# Mutating a minibinder against a RelE/ParE family toxin

The target is a type II toxin-antitoxin system RelE/ParE family toxin from a Verrucomicrobiota bacterium.

Target sequence: MRKPLVVNPEALERLASLSQASRQLCLDAIFGLVEAFGRPHVHSGLSIRKLRPSVFECRAGLDLRILFRDRPESLQVAFIGTHDEVQHELKRGKYG

Starting binder: ESVFEKFDKLVKKFDPGDPTFRFIVHKILKALTRAATSKLSPKNKARVQRKMEKEIKEAFKDKDADPIDIYKKVRKILKEEVEKAGEEDELQ

Modelled complex:
Amino acid sequence: MRKPLVVNPEALERLASLSQASRQLCLDAIFGLVEAFGRPHVHSGLSIRKLRPSVFECRAGLDLRILFRDRPESLQVAFIGTHDEVQHELKRGKYG
Amino acid sequence: ESVFEKFDKLVKKFDPGDPTFRFIVHKILKALTRAATSKLSPKNKARVQRKMEKEIKEAFKDKDADPIDIYKKVRKILKEEVEKAGEEDELQ
């Protein structure tokens, strides 16, 4: 059984602020992430990139990135933002 | 402002006619469960979270159910469970 997907409140707030089109792109990426993560030979077009030992990034459209964590009990969508917003989020020290 | 009031406001930010709304409500309820149980004892936190996973799963089996009605139903159950568990923790 695959790990459950959890979306953090901050990421839910960001999804609420996005246009419907951008929200759909993020959700498509999140669904693809559930199928592709841990399967390096599955080609999804998500451009998954490892940033820390358990912290990863994938793309949602041209401008948005999804920051997620591979936790023992869940795959956690922690943050959604532009490249610069993700870089600032990573500097807050929450991600090791 | 209580965690339940914060999440009520979050749900209201989404358009119910959005094709993603049902999925969003599902994830909001899981996030609300984690937030509302955060201060419970480890034993009661795990128990309430397991119950709510089942309640959410059961509520979403009905493909015709309105996601707003699902939110209201599950939120009520969660609030009652957290109140009962908090009373148990204090009676140690």

All structures and binding outcomes here are computed, not measured.

## Round 1: F14L and P19A

Problem: Should F14L with P19A be considered a gain-of-binding variant?

Solution: No, it is predicted to lose much of its binding. In a binder loop, Phe14 rests against target Leu15, Ala16 and Arg23, while Pro19 grazes target Gln20 and Gln24. The variant finds no reliable placement, and either mutation could be responsible. The starting design remains the running best.

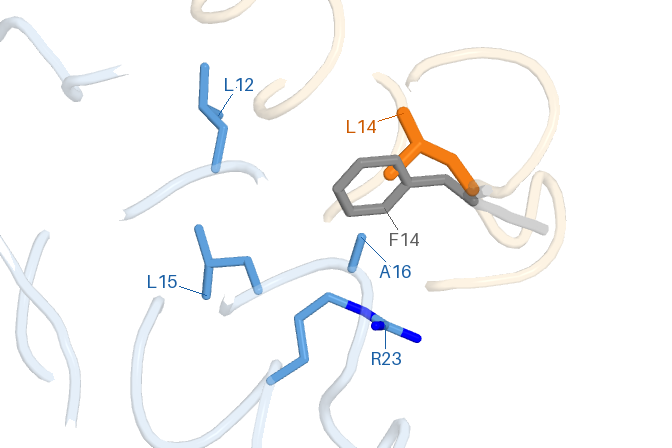
F14L overlaid on the earlier pose, with the old side chain gray, the new one orange, and target Leu12, Leu15, Ala16 and Arg23 blue. Dashes in these pictures mark polar contacts in a single prediction; the description keeps to bonds found in a majority of the models.

## Round 2: T20I

Problem: Does T20I give better predicted affinity than the running best has?

Solution: No, far poorer, so it is dropped. The binder's loop residue Thr20 lies against target Leu27. Isoleucine might seem a natural partner for leucine, yet no convincing complex forms. This position may need a small or polar side chain.

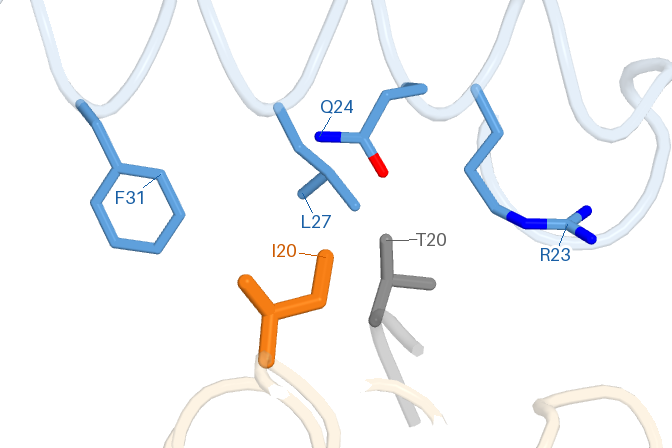
T20I beside target Arg23, Gln24, Leu27 and Phe31.

## Round 3: H26Q, K30L and E88L

Problem: Should I expect H26Q, K30L and E88L to boost binding?

Solution: Yes, a boost is predicted, and all three are kept. In binder helix 2, Lys30 hydrogen-bonds to the backbone of target Leu5, a residue that Leu30 only brushes. Binder positions 26 (helix 2) and 88 (helix 4) make no lasting contact before or after.

Elsewhere, binder Thr20 now meets target Gln24, binder Phe23 reaches target Ile30, and binder Lys27 takes over the backbone bond. The binder may sit more snugly, but no single mutation can be credited.

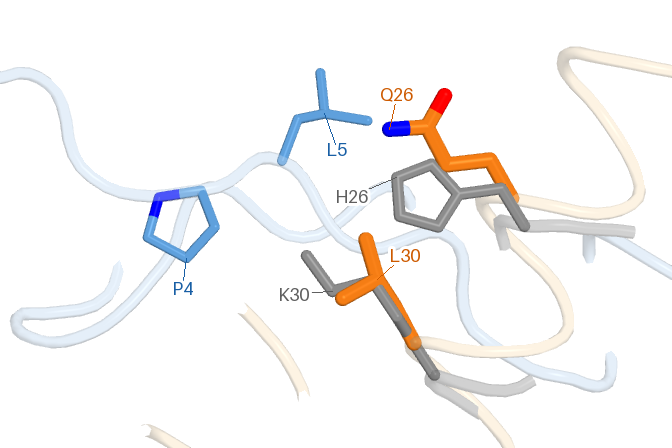
K30L and H26Q with target Pro4 and Leu5.

## Round 4: K13Y, P19N and R34Y

Problem: Are K13Y, P19N and R34Y predicted to strengthen or weaken binding?

Solution: They are predicted to weaken it greatly and are discarded. Binder Lys13, in helix 1, forms a salt bridge with target Glu13 that tyrosine cannot reproduce. Binder Arg34, in helix 2, leans on target Val6, while the loop's Pro19 hardly makes contact. Lost charge pairing may contribute, but the variant has no dependable pose to inspect.

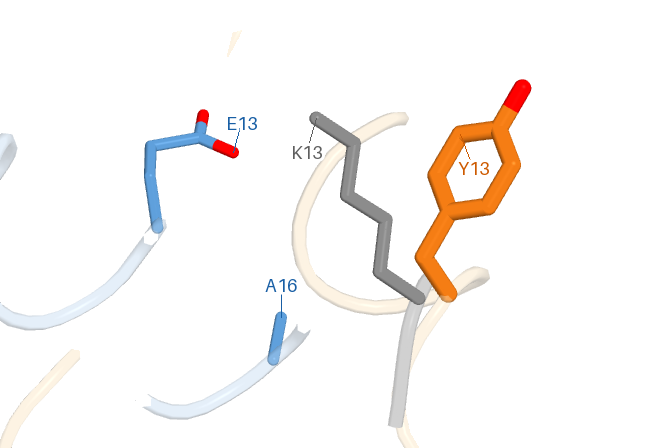
K13Y overlaid on the earlier pose, near target Glu13 and Ala16.

## Round 5: K27L

Problem: Does K27L weaken binding?

Solution: No, it strengthens predicted binding and joins the running best. In binder helix 2, Leu27 keeps lysine's contact with target Val7 but gives up the hydrogen bond to target Leu5. Binder Phe23 also loses target Ile30. A nonpolar neighbor for the valine apparently outweighs both losses.

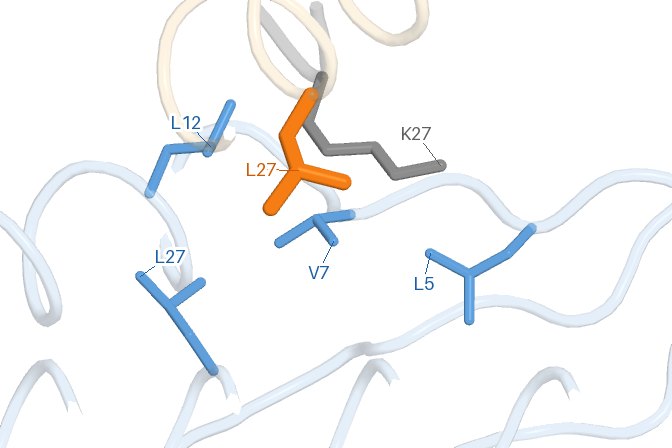
K27L among target Leu5, Val7, Leu12 and Leu27.

## Round 6: F14L and E53D

Problem: Would F14L with E53D help or hurt the modelled interaction?

Solution: Hurt, badly, and neither is kept. Binder Glu53, in helix 3, touches target Pro4, and aspartate is shorter. No credible pose emerges. Sharing F14L with round 1 casts suspicion on the missing aromatic ring.

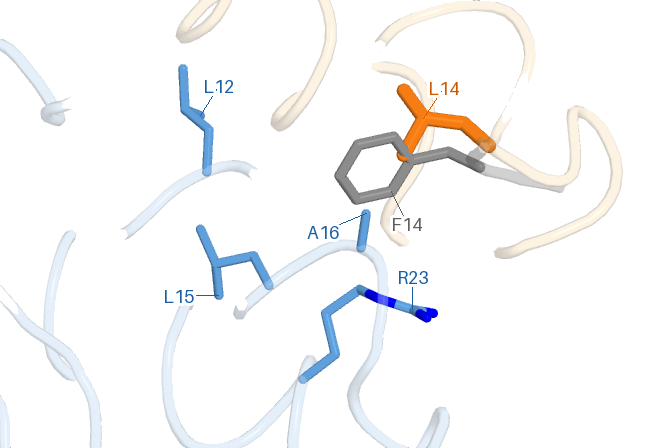
F14L beside target Leu12, Leu15, Ala16 and Arg23.

## Round 7: L30Q and S38A

Problem: Should L30Q with S38A be considered a gain-of-binding variant?

Solution: No, the predicted effect is neutral, and the running best stands. In binder helix 2, Gln30 skims target Leu5, as leucine does, and also Val6. Position 38 has no steady partner either way. Binder Glu53 leaves target Pro4 at no evident cost.

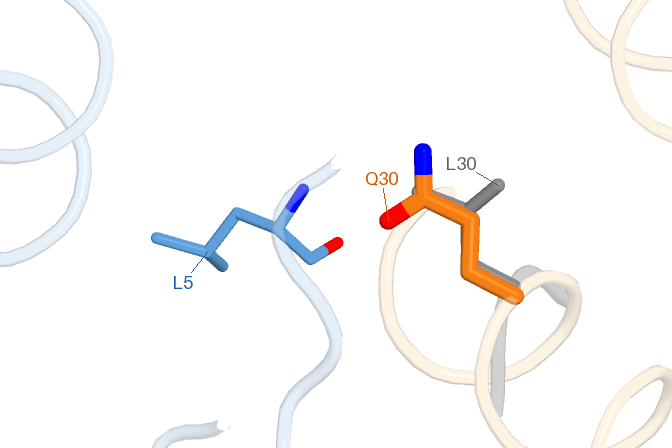
L30Q beside target Leu5.

## Round 8: L30Q

Problem: Does L30Q alone give better predicted affinity than the running best has?

Solution: No, about equal, so binder Leu30 stays. Both side chains only graze target Leu5, which may explain why polarity matters little here. The contact with target Pro4 again disappears.

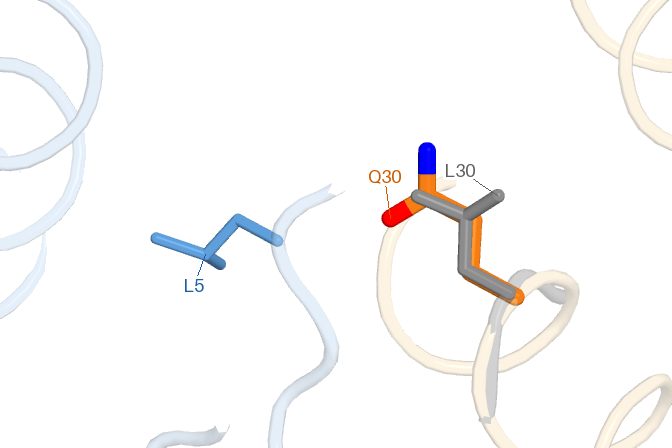
L30Q with target Leu5.

## Round 9: F14L

Problem: Should I expect F14L alone to boost binding?

Solution: No, a steep decline is predicted, and binder Phe14 stays. This mutation alone leaves no reliable pose, enough to account for rounds 1 and 6. Leucine is hydrophobic too, but probably cannot span target Leu15, Ala16 and Arg23 as the flat ring does.

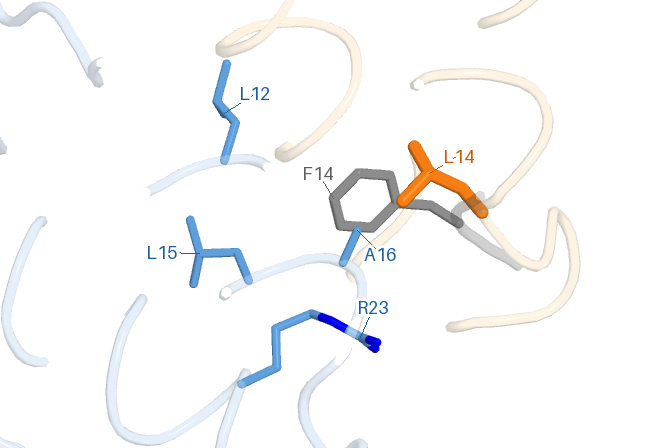
F14L among target Leu12, Leu15, Ala16 and Arg23.

## Round 10: E53N, K54R and I68K

Problem: Are E53N, K54R and I68K predicted to strengthen or weaken binding?

Solution: Neither; predicted binding stays about the same, and none is adopted. In binder helix 3, Asn53 lets go of target Pro4, again suggesting a dispensable contact. Neighboring position 54 and position 68, in helix 4, have no stable target contact in either design.

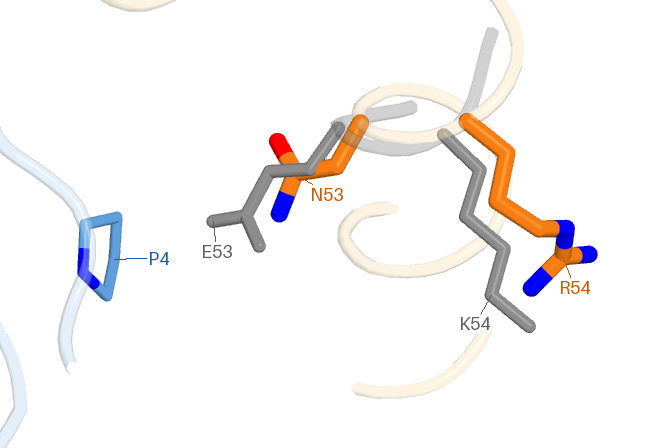
E53N and K54R with target Pro4.

## Round 11: L10E, F14H and I28T

Problem: Do L10E, F14H and I28T weaken binding?

Solution: Yes, severely in the prediction, so all are dropped. Binder Leu10 (helix 1) and Ile28 (helix 2) both cover target Leu12, and Leu10 also adjoins target Glu13, which could repel a glutamate. With the loop's Phe14 also replaced, no trustworthy pose remains, plausibly because a hydrophobic face has turned polar.

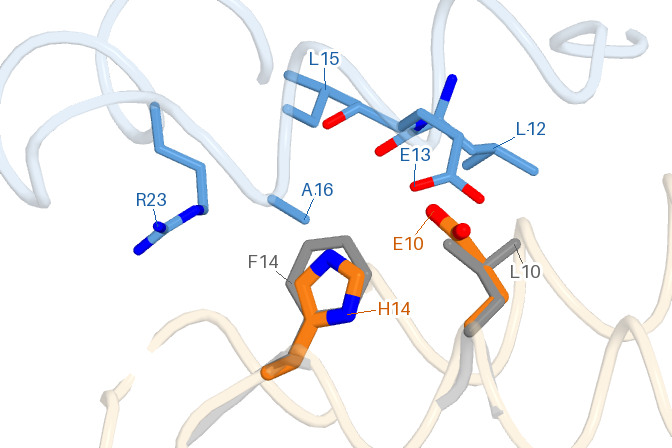
L10E and F14H overlaid on the earlier pose, near target Leu12, Glu13, Leu15, Ala16 and Arg23.

## Round 12: T20S and K54R

Problem: Would T20S with K54R help or hurt the modelled interaction?

Solution: Help, and both are carried forward. Binder Thr20 rests on target Gln24 and Leu27, whereas Ser20 hydrogen-bonds to Gln24. Binder Phe23 gains target Ile30 and Phe31, and binder Lys13 settles against target Ala16. Binder Arg54 makes no steady contact, so serine, small and still bearing a hydroxyl, is the likelier cause, though it is not tested alone.

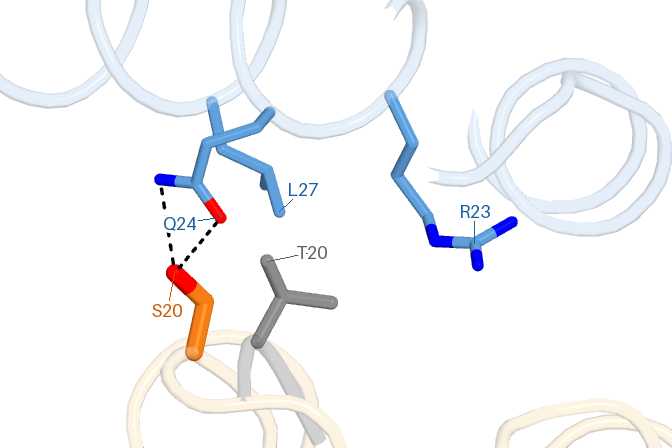
T20S beside target Arg23, Gln24 and Leu27.

## Round 13: L27Q, A31N and R34G

Problem: Should L27Q with A31N and R34G be considered a gain-of-binding variant?

Solution: No, predicted binding falls sharply, and these helix 2 mutations are rejected. Binder Gln27 adds hydrogen bonds to the target backbone at Leu5 and Val7. Binder Asn31, replacing a lightly touching alanine, bonds to target Val7's backbone and meets Pro9.

However, binder Gly34 loses target Val6, binder Phe7 loses target Pro9, and binder Phe23 and Ile24 lose target Ile30 and Leu27, respectively. The new bonds seemingly cannot repay the lost packing.

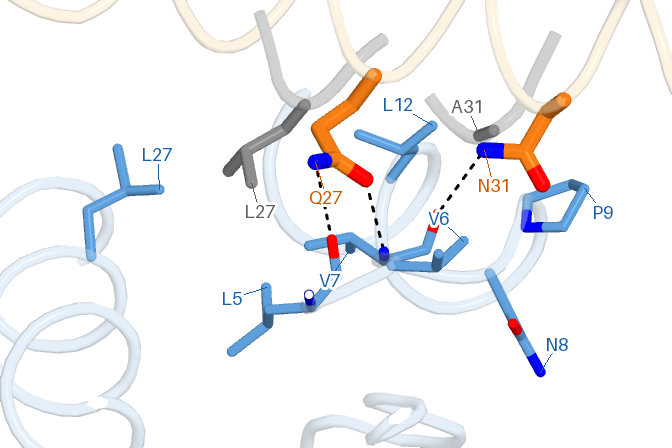
L27Q and A31N with target Leu5 through Pro9, Leu12 and Leu27.

## Round 14: L10V

Problem: Does L10V give better predicted affinity than the running best has?

Solution: No, poorer, so Leu10 stays in binder helix 1. Leucine presses against target Leu12 and Glu13, which valine scarcely reaches, and binder Phe7 loses target Pro9. Side-chain length appears to matter here.

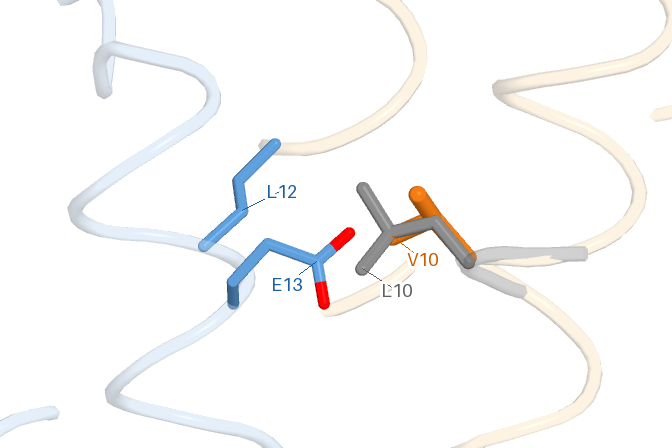
L10V beside target Leu12 and Glu13.

## Round 15: F14W

Problem: Should I expect F14W to boost binding?

Solution: No, expect a large decline, and the mutation is dropped. In the binder loop, Trp14 contacts target Leu15, Ala16 and Arg23 just as phenylalanine does, so the contacts do not explain the result. The larger ring may fit less comfortably.

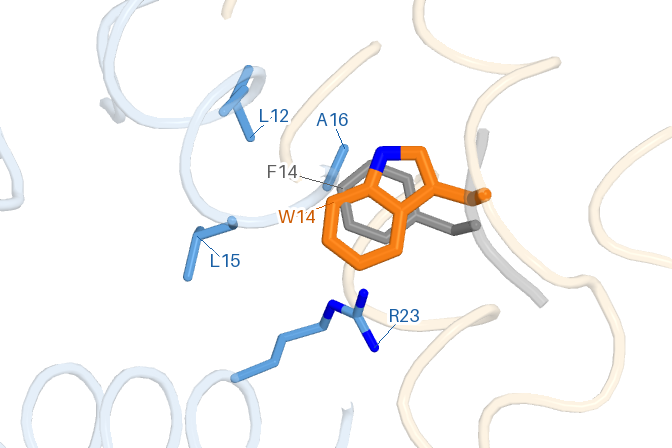
F14W among target Leu12, Leu15, Ala16 and Arg23.

## Round 16: F23I and A31L

Problem: Are F23I and A31L predicted to strengthen or weaken binding?

Solution: They are predicted to weaken it greatly, and neither is kept. In binder helix 2, Phe23 spans target Leu27, Ile30 and Phe31, while Ala31 brushes target Val6, Val7 and Leu12. The variant docks unconvincingly, perhaps through loss of the ring, crowding by leucine, or both.

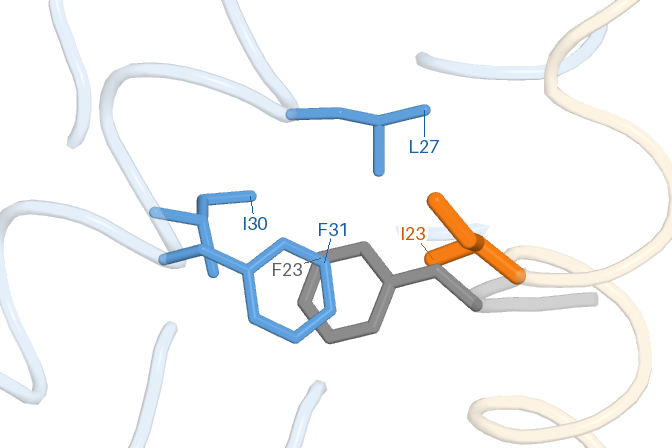
F23I beside target Leu27, Ile30 and Phe31.

## Round 17: F14Y and I24Y

Problem: Do F14Y and I24Y weaken binding?

Solution: Yes, predicted binding is far weaker, and the running best stands. The binder sits differently: its loop residue Tyr14 leaves phenylalanine's site, hydrogen-bonds to target Asp28 and touches target Phe31. In binder helix 2, Tyr24 trades target Leu27 for Phe31. The original arrangement may not accommodate the added bulk and hydroxyls.

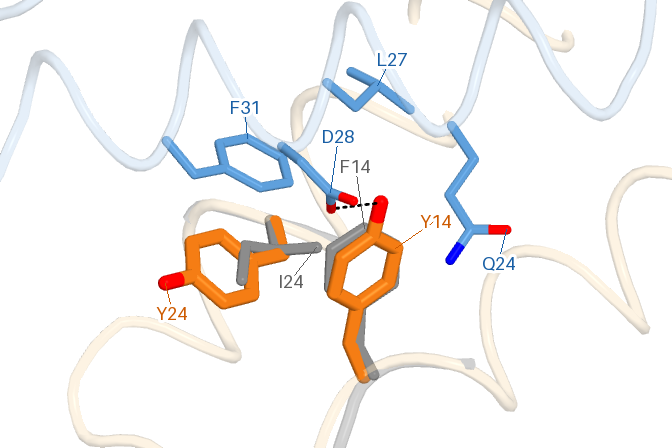
F14Y and I24Y with target Gln24, Leu27, Asp28 and Phe31, the earlier binder overlaid on the variant's pose.

## The final design

The best design comes from round 12 and carries T20S, H26Q, K27L, K30L, K54R and E88L. It is predicted to bind far better than the start, with a confidently modelled interface.

Final binder: ESVFEKFDKLVKKFDPGDPSFRFIVQLILLALTRAATSKLSPKNKARVQRKMEREIKEAFKDKDADPIDIYKKVRKILKEEVEKAGELDELQ

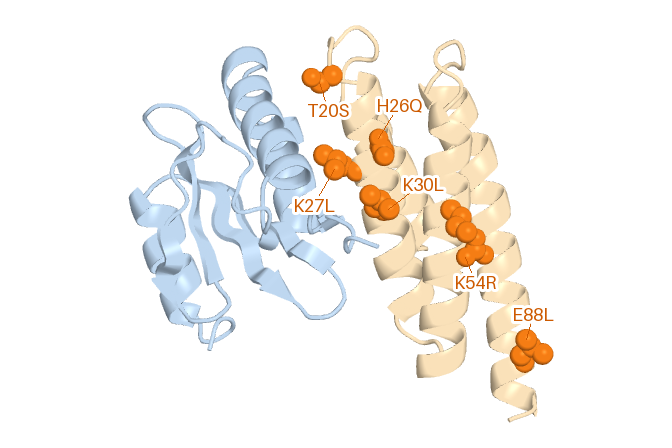
The final complex, with the target pale blue, the binder pale orange and side chains that differ from the start as orange spheres.

## What does this target want from a binder?

The predictions favor a closely fitted hydrophobic face. Binder position 14 wants phenylalanine against target Leu15, Ala16 and Arg23. Binder Leu10 and Ile28 cover target Leu12, while binder Phe23 spans target Leu27, Ile30 and Phe31, with binder Ile24 alongside. Against target Val7, binder position 27 does better with leucine than lysine. Binder Phe7 and Arg34 add packing on target Pro9 and Val6, respectively.

The favored design also has polar partners: binder Lys13 and Asp18 form salt bridges with target Glu13 and Arg23, and the binder's small Ser20 hydrogen-bonds to target Gln24. Binder positions 30, 38, 53, 54 and 68 appear more tolerant.

The predictions argue against resizing binder Phe14, shortening Leu10 or placing isoleucine at position 20. Combined mutations also caution against making the hydrophobic face polar or trading its packing for extra hydrogen bonds.